# Fitting an antibody to a winged-helix domain

The surface this antibody covers is mostly a patch of beta strands, with neighboring loops and helices around its rim. It belongs to a ribonuclease R winged-helix domain-containing protein from the DPANN group, and it offers aromatic and aliphatic side chains alongside backbone that is free to hydrogen-bond.

The target sequence: MIKEADNLRKNILKIIQKNANPISTQDISTELQKPWHSIQTRCLRLQIENKITGFRVGRINLWQAK

The starting antibody Fv: VH: QVQLVQSGAEVKKPGASVKVSCKASGYTFTKYAISWVRQAPGQGIEWMGWILTDSGDTNYAQKVQGRVTMTTDRSTSTAYMDLRSLRSDDTAVYYCARTEYSYEGGLLEMGGMDVWGQGTTVTVSS VL: DVVMTQSPLSLPVTLGQPASISCRSSQSLPDEILRQILNWFQQRPGQSPRRLIYKASNRASGVPDRFSGSGSGTDFTLKISRVEAEDVGFYYCMQNLPKDPTFGGGTKVEIK

Computed backbone of the complex, before any changes:
Amino acid sequence: MIKEADNLRKNILKIIQKNANPISTQDISTELQKPWHSIQTRCLRLQIENKITGFRVGRINLWQAK
Amino acid sequence: QVQLVQSGAEVKKPGASVKVSCKASGYTFTKYAISWVRQAPGQGIEWMGWILTDSGDTNYAQKVQGRVTMTTDRSTSTAYMDLRSLRSDDTAVYYCARTEYSYEGGLLEMGGMDVWGQGTTVTVSS
Amino acid sequence: DVVMTQSPLSLPVTLGQPASISCRSSQSLPDEILRQILNWFQQRPGQSPRRLIYKASNRASGVPDRFSGSGSGTDFTLKISRVEAEDVGFYYCMQNLPKDPTFGGGTKVEIK
Repeated sequence: MIKEADNLRKNILKIIQKNANPISTQDISTELQKPWHSIQTRCLRLQIENKITGFRVGRINLWQAK
Repeated sequence: QVQLVQSGAEVKKPGASVKVSCKASGYTFTKYAISWVRQAPGQGIEWMGWILTDSGDTNYAQKVQGRVTMTTDRSTSTAYMDLRSLRSDDTAVYYCARTEYSYEGGLLEMGGMDVWGQGTTVTVSS
Repeated sequence: DVVMTQSPLSLPVTLGQPASISCRSSQSLPDEILRQILNWFQQRPGQSPRRLIYKASNRASGVPDRFSGSGSGTDFTLKISRVEAEDVGFYYCMQNLPKDPTFGGGTKVEIK
């Protein structure tokens, strides 16, 4: 669980960095088959660390590389 | 009434800088962002960046990244766009536009450009 | 980058007749995001742009009801039900992603 959480952070960042366009928390959750909240929490931490930028469009949270 | 009034036309040589002002009135300046776009003669519209007037946070188009600085002066409700190292292809009409924004769950949501300034013609020629 | 392609580039119309302008995105974005960020602007000769439509189909304040927007996915349309002389000018679509908003190339509407 703790080790999987560390790997999940790396995989989230890789997916975001590979995409030319913003990708949603839901799409990352679907691609990695991990819970939405697990993805969202890590994306927020990555944003605080200045590794990604997050935006909201309506009810959708979007992430993209810095 | 909501209004954005821009500074007057500028003629510059390549390599110089230009600073365009955009004075807002008729609304609470810090509740909206200011976006900057430009339009070359006979051409379409190109987005240059936006600035959040409350925090000073900016986001610049990649094409002008490194050459542009956007700032605000809250005491005068004025936004500024400073474009450096001018080239002939920077010749355009530059517009500021009031842009809605909010934060939801710590994430920025940008809205539309609902009020536009009158435009500032910048001519860059040898 | 999300490229917005308009067609036609030039649209001669007869007064009182309908006009239709197309805007297509180069890429699909998740969860109908393009519809929520799709704007239309009008630029009359010698004037600043003004917003006509936001969120693909909502008219901005003061915009006549002869203007309507529609579309979803990657394909969007601006319609003018009965063109008037004051509708001459350029029309632009825009996708408004916070990082890199992009405009379509524009459509010139003129009376033939």

Numbering runs sequentially along each chain, without an antibody numbering scheme. At the start, the heavy-chain loop CDR-H3 lies along target G54, F55 and R56. Light-chain CDR-L3 also meets target F55, while CDR-L1 covers target V57, I60 and L62 and reaches N21. All structures and outcomes here are model predictions, untested by experiment.

1. Would the heavy-chain G106L mutant outcompete the starting design for the target? Plausibly not; the two are predicted to be evenly matched. The CDR-H3 glycine only grazes target Q47, whereas leucine hydrogen-bonds to it through the backbone and rests against target I48. These additions bring no clear benefit, so the starting design remains the running best.

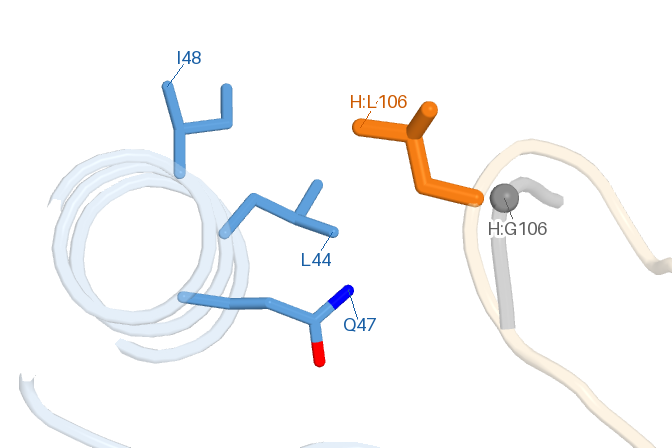
Heavy-chain G106L is shown by target L44, Q47 and I48, with the old side chain gray, the new one orange and target residues blue. Dashes in these pictures mark polar contacts in a single prediction; the text goes by what most predictions agree on, which may be fewer bonds.

2. Compare the mutant carrying heavy-chain E104D/L108R and light-chain K99F with the running best: which binds more tightly? Neither, by prediction, and the swaps are dropped. In CDR-L3, phenylalanine trades the lysine's contacts with target Q64 and A65 for packing against T53 and F55. The shorter heavy-chain D104 nearly loses touch with target R56, while heavy-chain R108 keeps its backbone bond to that residue. A gain and a loss may be cancelling out.

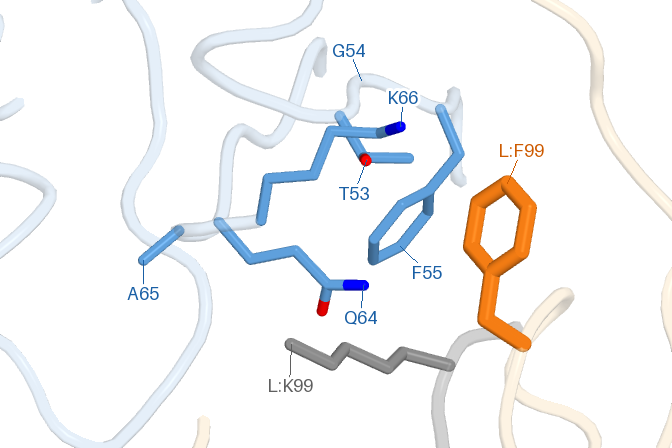
Light-chain K99F is shown with target T53, F55, Q64 and A65.

3. Is binding preserved, improved or reduced following heavy-chain L107E and light-chain L29H? Predicted binding is greatly reduced. Heavy-chain L107 normally nestles among target G54, F55, N61 and W63, and light-chain L29 touches target N21. The mutant cannot be placed reliably, so its contacts are unknown. Burying a charge beside aromatic rings is a likely cost, though the two swaps cannot be separated.

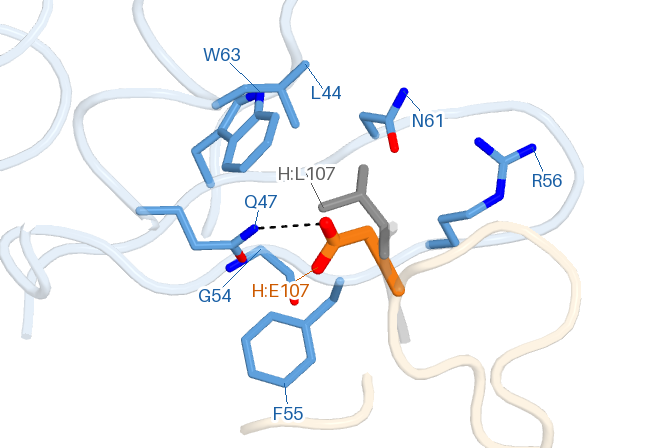
Heavy-chain L107E is shown with target G54, F55, N61 and W63.

4. If light-chain K99W went into the binder, would the complex be more or less stable? More stable, the model predicts, and this becomes the running best. Lysine lies against target Q64 and bonds to the A65 backbone; tryptophan instead covers target T53 and F55 and bonds to the G54 backbone. A broad ring seems to suit this strand surface, even as light-chain Q27 and L29 let go of target N21.

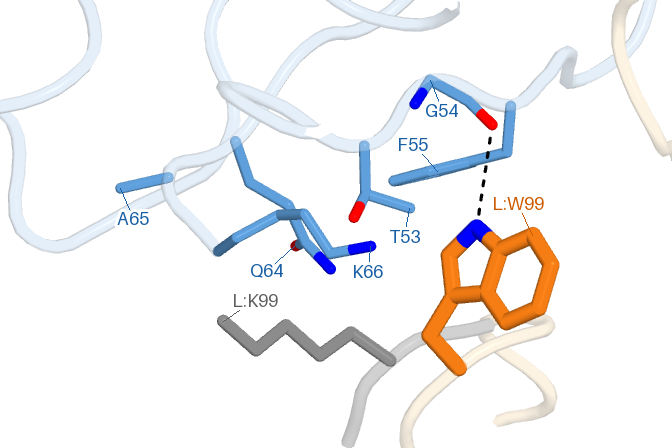
Light-chain K99W appears beside target T53, G54, F55, Q64 and A65.

5. What happens to affinity when light-chain I33V/W99Y is introduced? Predicted affinity rises, and both swaps carry forward. The smaller valine in CDR-L1 keeps the isoleucine's contacts with target V57, I60 and L62. Tyrosine still covers target T53 and F55 but lacks the bond to G54, which suggests that bond is dispensable. The contacts don't reveal which swap supplies the gain.

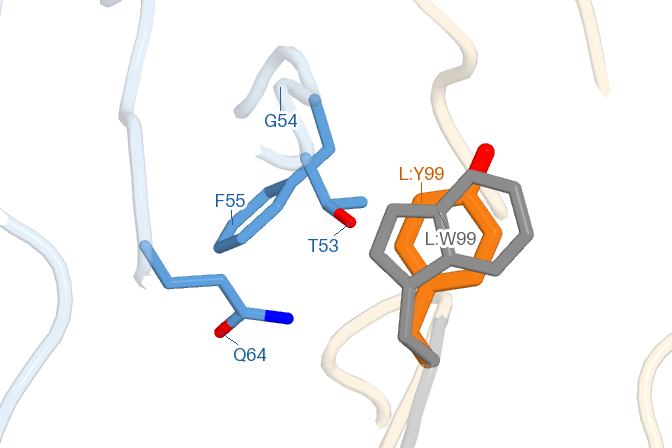
Light-chain W99Y is drawn with target T53, G54, F55 and Q64.

6. Would the light-chain Y99G mutant outcompete the running best? No, it is expected to lose by a wide margin. Without the ring that lies on target T53 and F55, glycine merely brushes F55 and Q64, and new CDR-L1 contacts fail to compensate. Lost packing is the likely cause, perhaps compounded by a floppier loop.

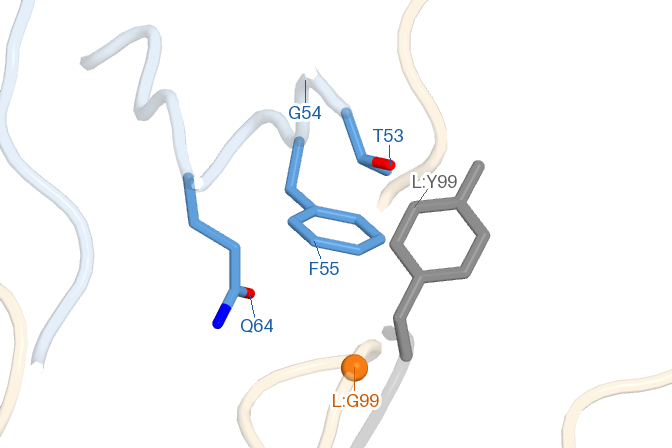
Light-chain Y99G is shown near target T53, G54, F55 and Q64.

7. Which binds more tightly, the light-chain S28D mutant or the running best? Neither; they look equivalent in the model, so serine stays. Both residues only skim target N21, suggesting that this CDR-L1 position contributes little. Heavy-chain E104 also slips off target R56 at no apparent cost.

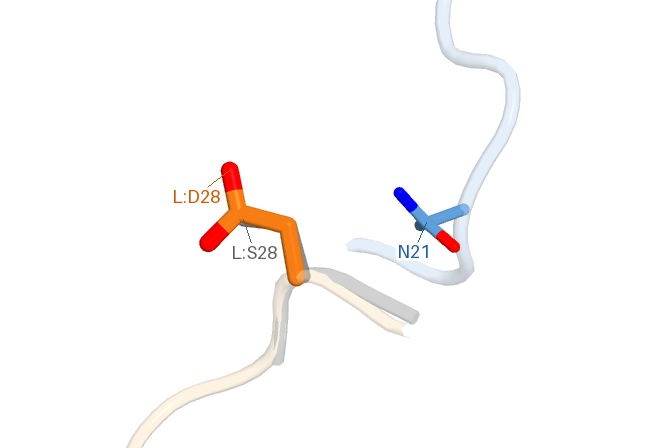
Light-chain S28D appears next to target N21.

8. Is binding preserved, improved or reduced following heavy-chain Y103I and light-chain D31E/D100N? It is predicted to improve, and all three swaps join the running best. Light-chain D31 has no stable contact by this stage, but the longer glutamate hydrogen-bonds to target S24 and leans on I60, despite the like charge of target D27 nearby. Elsewhere, CDR-L1 regains target N21 and heavy-chain L107 picks up target R56. Extra reach is a tempting explanation, but the other two swaps, which make no lasting contact before or after, could help by shaping their loops.

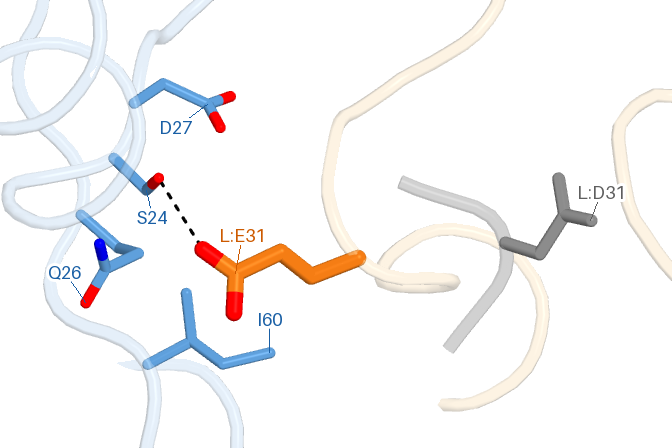
Light-chain D31E is shown with target S24, Q26, D27 and I60, the old binder laid onto the new pose.

9. Would heavy-chain L107T/L108T/E109R make the complex more or less stable? Much less stable, according to the model. Heavy-chain T107 falls short of target R56 and N61, both of which leucine reaches, while heavy-chain T108 retains the backbone bond. Heavy-chain R109 replaces a negative charge with a positive one beside target R56. Thinner packing and repulsion could both contribute, and a new salt bridge from heavy-chain E104 to that arginine does not rescue the mutant.

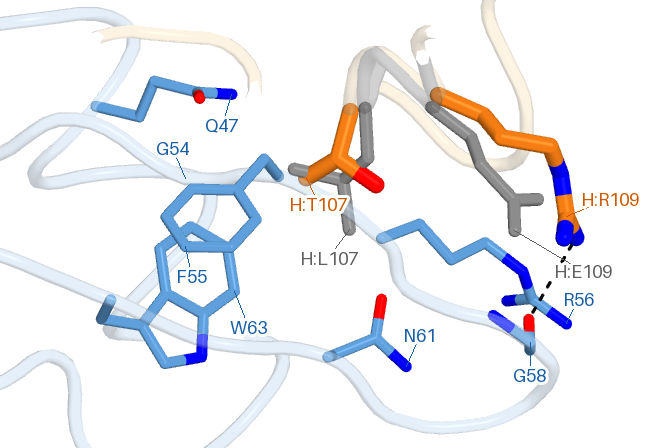
Heavy-chain L107T/E109R is drawn with target F55, R56, G58, N61 and W63.

10. What happens to affinity with heavy-chain E109V? Computed affinity holds steady, and the running best is unchanged. Valine still touches target R56 but gives up the glutamate's contact with V57 and its bond to the G58 backbone. Heavy-chain E104 forms a salt bridge with target R56, possibly making up the difference.

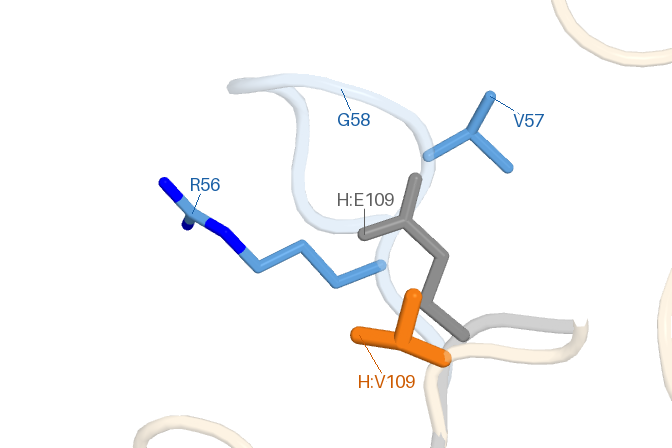
Heavy-chain E109V appears alongside target R56, V57 and G58.

11. Would the light-chain L34Q mutant outcompete the running best? Plausibly not; the prediction is a tie, and leucine stays. Neither side chain at this CDR-L1 position holds a contact with the target, which may be why a polar replacement is tolerated. The loop's contacts with target N21 disappear without evident penalty.

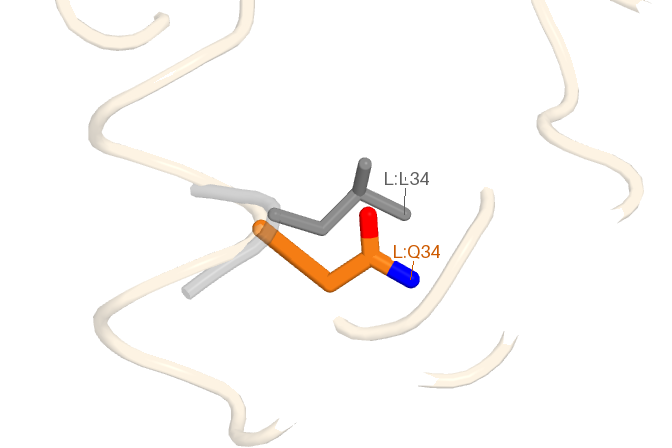
Light-chain L34Q is shown with no target residue close enough to draw.

12. Compare the mutant carrying heavy-chain L107I and light-chain E31Y/P98V with the running best: which binds more tightly? The running best, by a large predicted margin. Isoleucine, branched nearer the backbone than leucine, loses target G54 and gains L44. Tyrosine abandons the glutamate's hold on target S24 and I60, while valine touches target F55 as proline does. Any of the three could be responsible.

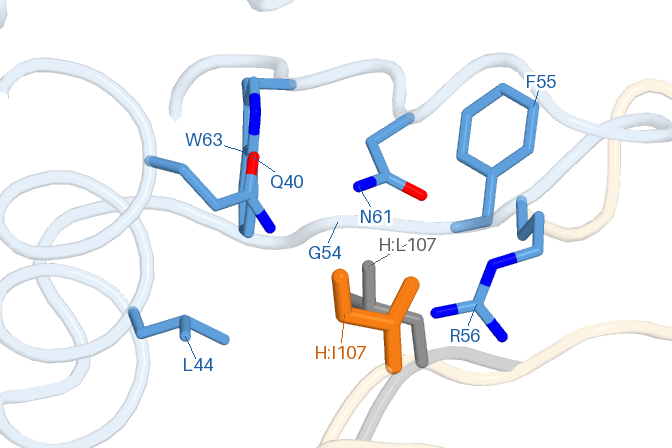
Heavy-chain L107I is drawn among target L44, G54, F55, R56, N61 and W63.

13. Is binding preserved, improved or reduced following heavy-chain L107W/E109N and light-chain L29N? Modelled binding is sharply reduced. Tryptophan keeps the leucine's partners and adds target L44, but heavy-chain G106 loses the backbone bond it makes to target Q47 in the running best. Heavy-chain N109 scarcely reaches target R56, and light-chain N29 leaves target N21 for a glancing contact with D27. The bulky ring may displace CDR-H3, although the other swaps cloud that reading.

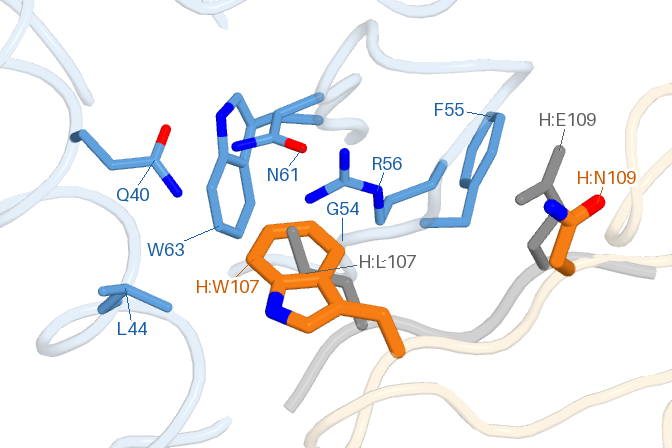
Heavy-chain L107W/E109N is shown with target L44, F55, R56, N61 and W63.

14. If heavy-chain L107F went in alone, would the complex be more or less stable? It is predicted to be far less stable. Phenylalanine touches everything leucine does, plus target L44, yet the bond from heavy-chain G106 to target Q47 goes, as do some CDR-L1 contacts. This single swap suggests that the site selects for shape, and that a larger hydrophobic group can touch more while fitting worse.

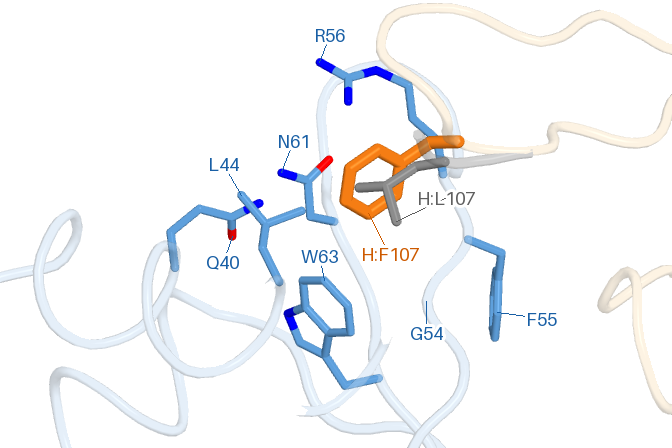
Heavy-chain L107F appears among target L44, G54, F55, R56, N61 and W63.

15. What happens to affinity when light-chain L29I/P98Q/Y99G is introduced? Predicted affinity falls steeply. Isoleucine loosens the leucine's contact with target N21, glutamine stays against target F55 in place of proline, and glycine forfeits the tyrosine's packing on target T53 and F55. Light-chain Y99G is very costly by itself in an earlier mutant, so it could be enough to explain this drop.

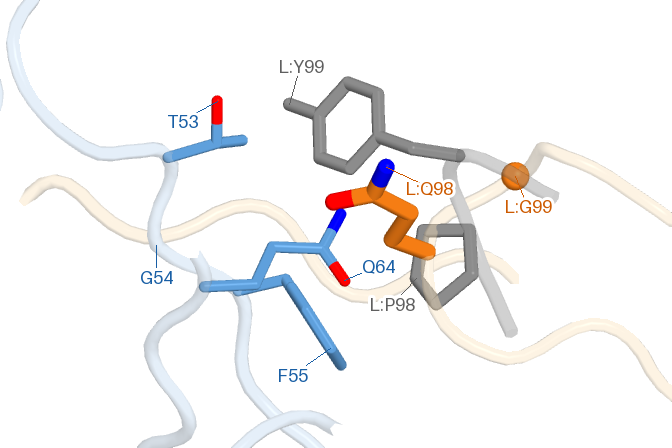
Light-chain P98Q/Y99G is drawn with target T53, G54, F55 and Q64.

16. Would the light-chain P98I mutant outcompete the running best? No, it is predicted to lose heavily. Isoleucine meets target F55 just as proline does, so that contact alone doesn't explain the result. Farther off, heavy-chain G106 and L107 lose target Q47 and R56 respectively, and light-chain L29 loses target N21. Proline's rigid ring may hold CDR-L3 in a shape that supports the wider interface.

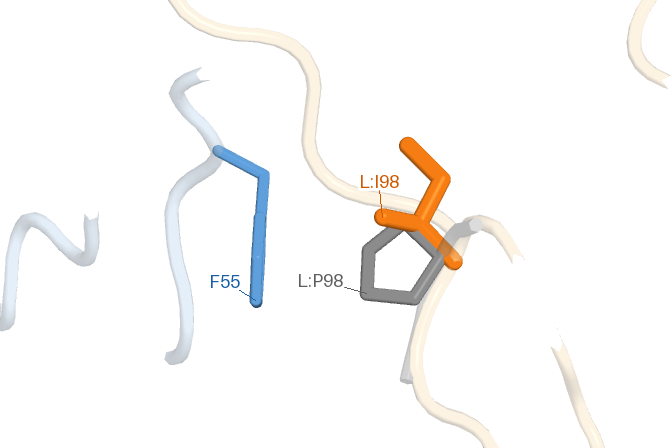
Light-chain P98I is shown beside target F55.

The best design overall is the eighth mutant, which carries heavy-chain Y103I and light-chain D31E/I33V/K99Y/D100N relative to the start. It is predicted to bind far better than the starting antibody, with a confidently modelled interface.

Its sequence: VH: QVQLVQSGAEVKKPGASVKVSCKASGYTFTKYAISWVRQAPGQGIEWMGWILTDSGDTNYAQKVQGRVTMTTDRSTSTAYMDLRSLRSDDTAVYYCARTEYSIEGGLLEMGGMDVWGQGTTVTVSS VL: DVVMTQSPLSLPVTLGQPASISCRSSQSLPEEVLRQILNWFQQRPGQSPRRLIYKASNRASGVPDRFSGSGSGTDFTLKISRVEAEDVGFYYCMQNLPYNPTFGGGTKVEIK

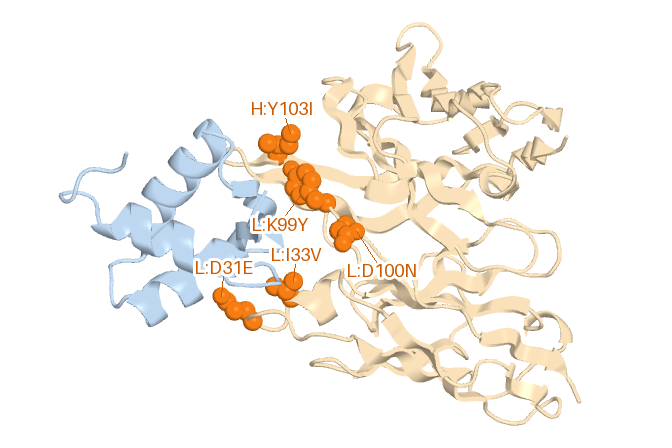
The whole final complex is shown with the target pale blue, the binder pale orange and side chains that differ from the start as orange spheres.

So what does this target want? The predictions favor a binder that closes around target F55 with both chains. From CDR-H3, they favor leucine at heavy-chain 107, set against target F55 and W63. Every mutant with a charged, beta-branched or aromatic residue there fares much worse, though only phenylalanine is tried alone. Next door, heavy-chain 108 pairs with the backbone of target R56 with each side chain tried. From CDR-L3, the predictions favor proline at light-chain 98 and an aromatic ring at light-chain 99 over target T53 and F55. Tryptophan helps on its own, tyrosine features in the best design, and phenylalanine only ties in the company of other swaps.

Around that core, the favored design puts a small hydrophobic residue at light-chain 33 against target V57, I60 and L62, and a glutamate at light-chain 31 within reach of target S24, though neither swap is isolated. Light-chain 28 and 34 tolerate the polar swaps tried, and heavy-chain 109 accepts valine. The predictions argue against stripping light-chain 99 to glycine, replacing the proline before it, or enlarging heavy-chain 107, and more tentatively against a positive charge at heavy-chain 109, beside target R56.